Q: The target is a type II toxin-antitoxin system HicB family antitoxin from Acidobacteriota.

Target sequence: MKNHVFNIVVEEDEHEDGRPAFRAYCPALESMGAATWGDTREEAIKHIGEVLHIIVDELSEEGKEIPPDALISSTRSSAVSVSV

Starting nanobody: QVQLVESGGGLVQAGGSLRLACIASGRFAHRFAIAWFRQAPGKEREFVAAISSSGDSTYYGESVKGRFTISRDNAKNTVYLQMNRLKPEDTAVYFCAATLLIYKSMLSPRHFLFWGQGTQVTVSS

This is the structural model for those sequences.
Amino acid sequence: MKNHVFNIVVEEDEHEDGRPAFRAYCPALESMGAATWGDTREEAIKHIGEVLHIIVDELSEEGKEIPPDALISSTRSSAVSVSV
Amino acid sequence: QVQLVESGGGLVQAGGSLRLACIASGRFAHRFAIAWFRQAPGKEREFVAAISSSGDSTYYGESVKGRFTISRDNAKNTVYLQMNRLKPEDTAVYFCAATLLIYKSMLSPRHFLFWGQGTQVTVSS
Repeated sequence: MKNHVFNIVVEEDEHEDGRPAFRAYCPALESMGAATWGDTREEAIKHIGEVLHIIVDELSEEGKEIPPDALISSTRSSAVSVSV
Repeated sequence: QVQLVESGGGLVQAGGSLRLACIASGRFAHRFAIAWFRQAPGKEREFVAAISSSGDSTYYGESVKGRFTISRDNAKNTVYLQMNRLKPEDTAVYFCAATLLIYKSMLSPRHFLFWGQGTQVTVSS
């Protein structure tokens, strides 16, 4: 089992009725679908973790590595850990 | 990235049926949840139905419950929308859309990342 720590961005967003929401995404993997939402910051982080787990499982089945630029290498990035 | 192509649209009499197909292709297309949205002239896109990647979870808009059925065939990477007892108010461009994760609270157009070009459905009175 390996843990990977991903570079993610969590930003404020809102529902159509103006209630607060949060968007979370992994820029390096956005073209693969690495973006999601939550009603709270914590929920958005949980959801992007679930999304990244799906992507990692698929990369593993294809025999491919996680792109290095998706993984944490900077103190300025937000992070989420995904175990596989 | 995933690409989506809709088919099956057309002209049909009120009370009739159509079956739309959303064919997904590209990298790991089978992992995506798929939804149908529709847009009538001068209106915003409206949620119609969604299905999880496994097919275990399905969701329907109130205006189509009991008349429309969403299903998927993952061997063909295809999601179907069976539309029965069609009404003139079902007339719209129907779009399929994809995202990796859906929840009941995340079924607005903004929650879907990839979109098809749409197929016209016209229901005559």

A: Every structure and outcome here is a computed prediction, with no lab measurement behind it.

Q: Numbering each chain sequentially, round one swaps the nanobody's H to S at position 30, L to E at 101 and R to P at 110. Will the target be bound less tightly?

A: Yes, far less tightly in the prediction, with no reliable pose. In the starting design, H30 hydrogen-bonds to target E58, L101 rests against target H47, E50 and V51, and R110 forms a salt bridge with target D13. A glutamate beside E50 may be repelled, but the three swaps share the blame.

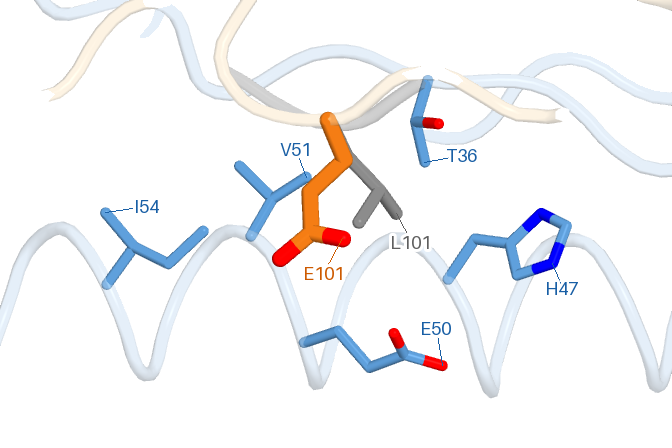
L101E laid onto the starting pose near target H47, E50 and V51, with the old side chain gray, the new one orange and target residues blue. Only one of the repeated predictions is pictured each time, with dashes for its possible hydrogen bonds; the text counts only contacts that most of the models share.

Q: How would you characterise the impact of R to P at position 110 alone?

A: The modelled bound state is destabilised. This CDR3 arginine pairs with target D13 and hydrogen-bonds to the backbone of target E14. Proline can do neither and only grazes target W37, which probably explains the loss.

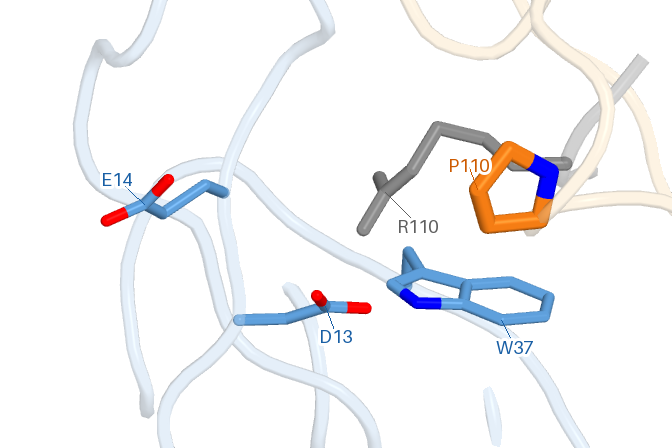
R110P with target D13, E14 and W37.

Q: How does L to V at position 100 look for binding?

A: Unremarkable, with predicted binding about unchanged. Leucine sits against target G33, V51, I54 and I55, and valine keeps all but I55. Small gains and losses nearby may cancel, so this patch seems to tolerate a shorter hydrophobic side chain. The starting design remains the incumbent.

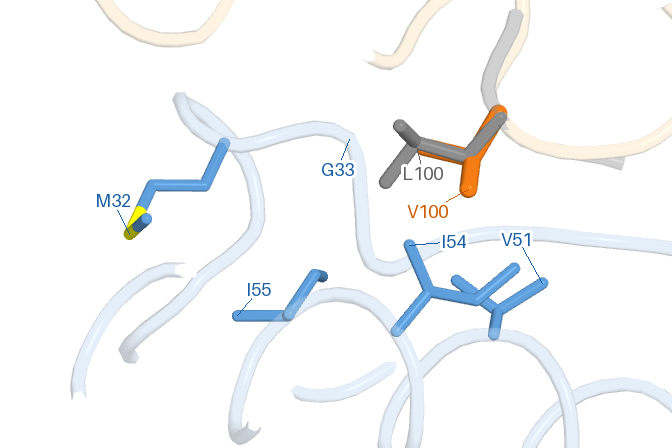
L100V with target G33, V51, I54 and I55.

Q: I only have budget for variants that improve binding. Does L to H at position 100 qualify?

A: It doesn't; predicted binding goes down. Histidine keeps leucine's partners and adds a hydrogen bond to target E58, but the binder's H30 and R31 lose their polar links to that same glutamate. A polar ring may suit this greasy patch poorly and compete with CDR1 for E58.

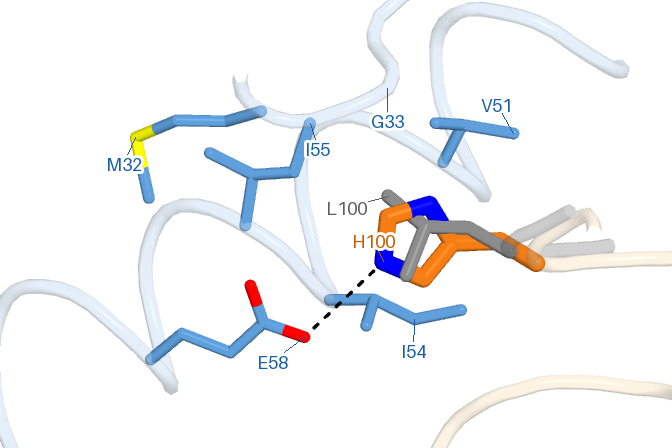
L100H with target G33, V51, I54, I55 and E58.

Q: Tell me if R to I at position 27, R to S at 31 and L to F at 101 compromise binding.

A: Yes, predicted binding is severely compromised, and no trustworthy pose emerges. The swaps remove CDR1 salt bridges from R27 to target E62 and from R31 to target E58 and E61, while placing a bulky ring where L101 meets the helix. Lost charge pairing and crowding are both plausible causes.

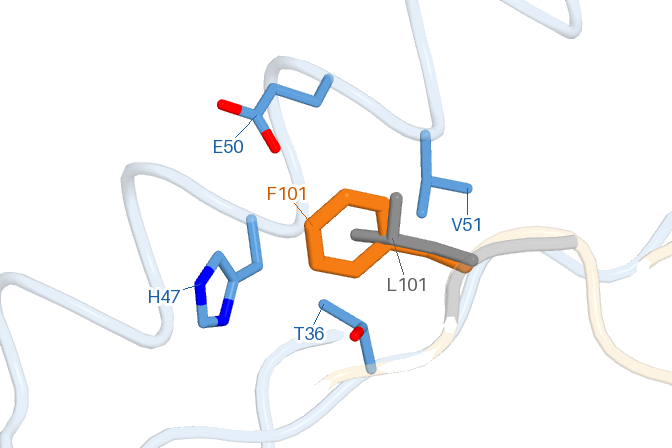
L101F with target T36, H47, E50 and V51.

Q: Will the target be bound less tightly after L to A at position 101?

A: Yes, much less tightly, by prediction. This swap alone leaves the complex without a dependable pose. Alanine's methyl group presumably cannot fill the space leucine occupies against target H47, E50 and V51, suggesting that the position needs some hydrophobic bulk.

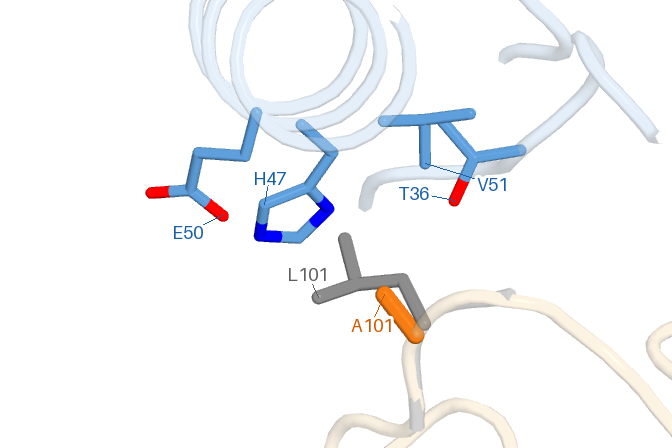
L101A with target T36, H47, E50 and V51.

Q: What happens to the bound state with R to P at position 31, Y to M at 103 and H to L at 111?

A: It is predicted to be greatly destabilised, with no clear placement on the target. Proline gives up R31's salt bridges, methionine lacks the hydroxyl with which Y103 bonds to target E50, and leucine replaces the ring lying against target W37. Their separate costs are unknown.

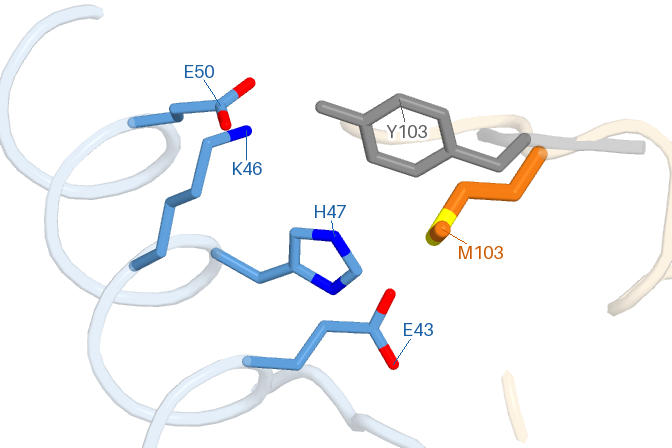
Y103M laid onto the starting pose near target K46, H47 and E50.

Q: How do F to Y at position 28, M to I at 106 and R to L at 110 look?

A: Very poor; modelled binding deteriorates sharply. Y28 gains a hydrogen bond to target E62 but loses phenylalanine's contact with target I55. I106, like methionine, only skims the surface. L110 lies against target H15 and W37, abandoning the bonds to D13 and E14. That loss echoes round two, though no swap is isolated here.

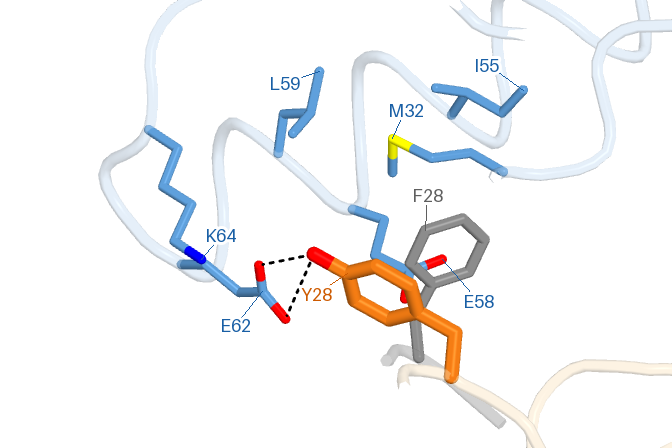
F28Y with target M32, I55, E58 and E62.

Q: Do T to I at position 99, L to V at 101 and M to L at 106 earn a place in my budget?

A: They do; predicted binding goes up, and this becomes the incumbent. I99 brushes target A35 and W37, where threonine makes no steady contact. L106 settles against W37, which methionine only skims. V101 keeps just target V51, so valine apparently offers enough bulk in this company. Better hydrophobic cover of W37 may drive the gain, but the credit belongs to the trio.

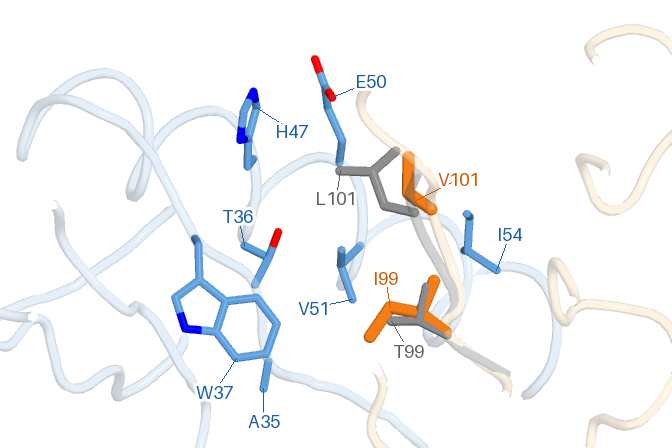
L101V and T99I with target A35, W37, H47, E50 and V51.

Q: Tell me if S to G at position 108 compromises binding.

A: It doesn't; it strengthens predicted binding and joins the incumbent. Both residues only graze target E16, but the binder's P109 now rests on E16, and R110 gains a backbone hydrogen bond to it. Glycine's flexibility probably lets the loop sit closer.

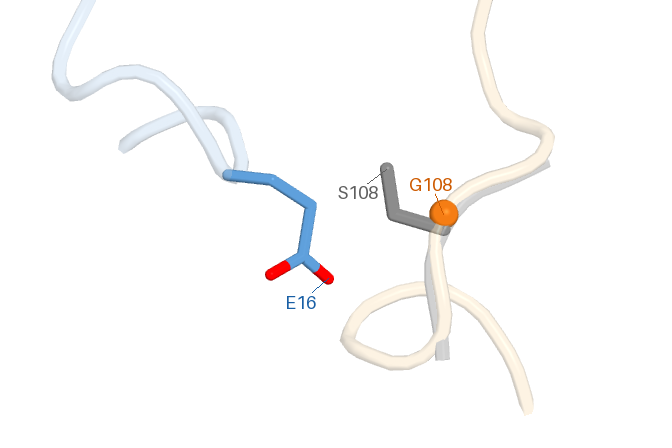
S108G with target E16.

Q: Will the target be bound less tightly after F to H at position 114?

A: Yes, less tightly in the prediction. Phenylalanine lies on target G33, whereas histidine makes only glancing contact with S31 and G33. Glycine leaves the target's backbone exposed, and a larger nonpolar ring probably covers it better. F114 stays.

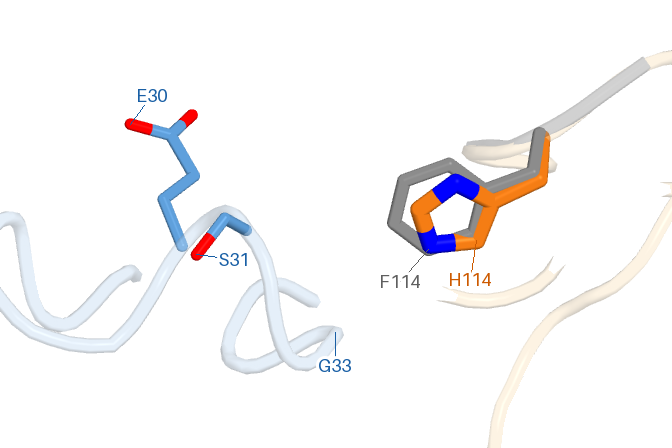
F114H with target E30, S31 and G33.

Q: How would you characterise the impact of H to F at position 111?

A: The modelled bound state is stabilised, giving a new incumbent. Histidine rests only on target W37, while phenylalanine also reaches target H15 and A21. The binder's I99 now presses on W37 too, and S105 hydrogen-bonds to target D39. A nonpolar ring seems to fit this face of the sheet more snugly.

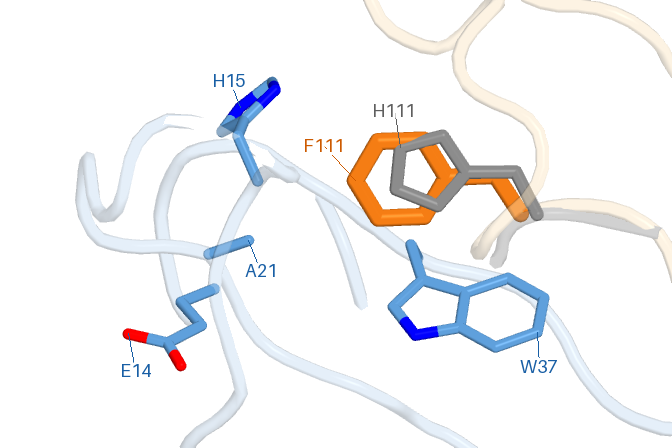
H111F with target H15, A21 and W37.

Q: How do F to Y at position 28, L to V at 106 and F to S at 112 look?

A: Very poor; predicted binding falls steeply and the pose becomes uncertain. In the incumbent, F28 contacts target M32 and E58, L106 covers target W37 and G38, and F112 just brushes W37. Both variants carrying Y28 fare badly, but each has other swaps, so tyrosine is only a suspect.

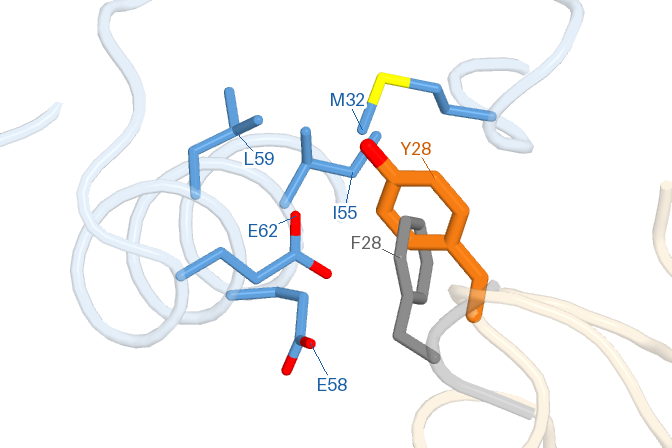
F28Y laid onto the incumbent's pose near target M32, E58 and E62.

Q: Does R to L at position 110, on its own, qualify for my budget?

A: It doesn't; predicted binding drops a long way. By now the arginine runs along target E14, H15 and E16, with its salt bridge to D13 and hydrogen bonds to E14 and E16. Leucine retains only a contact with E16. Together with the proline result, this suggests that the acidic stretch needs a long, positive hydrogen-bond donor.

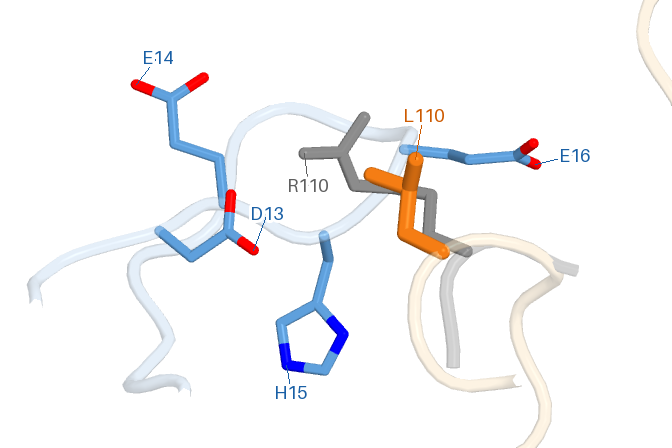
R110L with target D13, E14, H15 and E16.

Q: Tell me if F to Y at position 111 compromises binding.

A: Yes, predicted binding is compromised. Tyrosine hydrogen-bonds to target H15 and the backbone of E16 and still meets W37, but leaves A21. The binder's I99 also loses W37, and S105 loses D39. The hydroxyl may pull the ring out of its snug position, costing more than the new bonds repay. F111 stays.

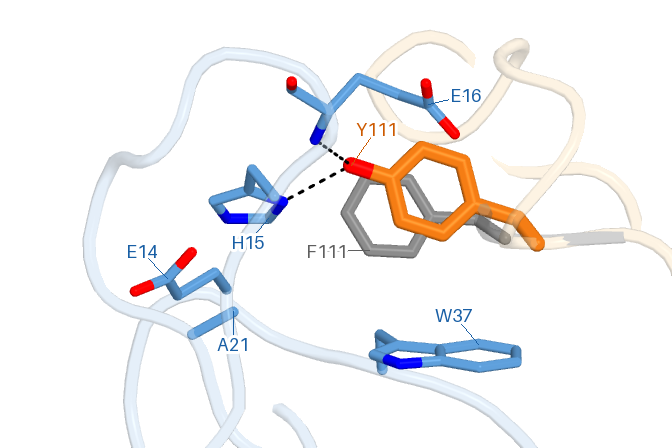
F111Y with target H15, E16, A21 and W37.

Q: Will the target be bound less tightly after R to Y at position 27?

A: No, about equally tightly, as predicted. Arginine pairs with target E62 but sits near the like charge of target K64. Tyrosine hydrogen-bonds to E62 and leans on target M32, apparently an even trade. The incumbent keeps R27.

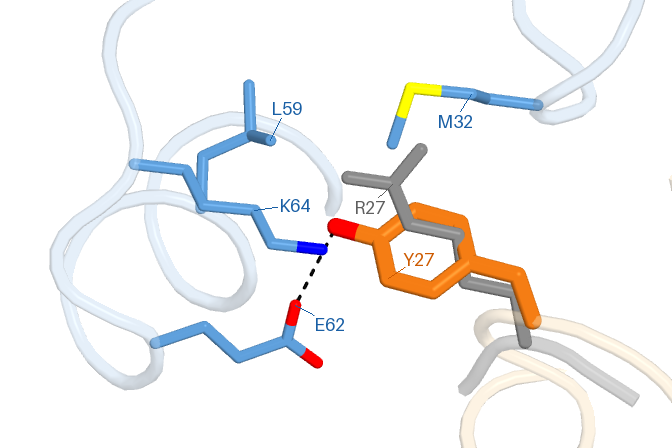
R27Y with target M32, E62 and K64.

Q: Which design comes out best overall?

A: The one from round twelve, carrying T99I, L101V, M106L, S108G and H111F, all in CDR3. It is predicted to bind far better than the start, with a confidently modelled interface.

Final sequence: QVQLVESGGGLVQAGGSLRLACIASGRFAHRFAIAWFRQAPGKEREFVAAISSSGDSTYYGESVKGRFTISRDNAKNTVYLQMNRLKPEDTAVYFCAAILVIYKSLLGPRFFLFWGQGTQVTVSS

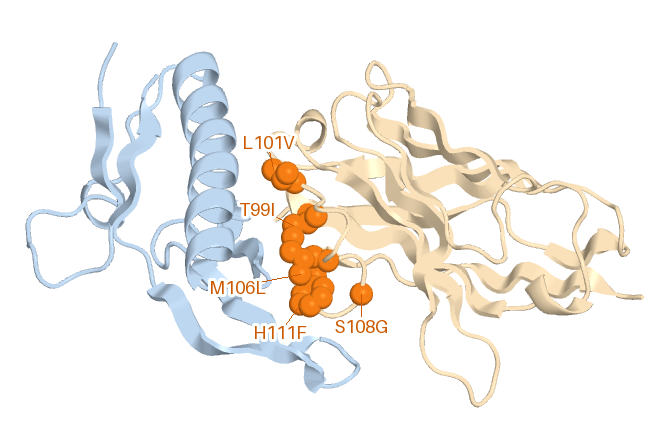
The whole final complex, with the target pale blue, the binder pale orange and side chains that differ from the start as orange spheres.

Q: What does this target want from a binder?

A: The predictions favor hydrophobic cover around target W37, supplied by the binder's I99, L106, F111 and L113, with phenylalanine at 114 over target G33. Against the helix bearing target V51, they favor aliphatic side chains: leucine or valine at 100, and enough bulk at 101, where valine serves in the best design.

Among the polar contacts, arginine at 110, facing target D13 to E16, has the clearest support, and glycine at 108 appears to help seat it. The best design also keeps R31 against target E58 and E61, Y103 against target E50, and F28 against target M32, though none is tested alone. Position 27 accepts arginine or tyrosine.

The predictions argue against alanine at 101, proline or leucine at 110, histidine at 100 or 114, and tyrosine at 111. On this target, an extra hydrogen bond seems a poor bargain when it disturbs the packing or pairing around it.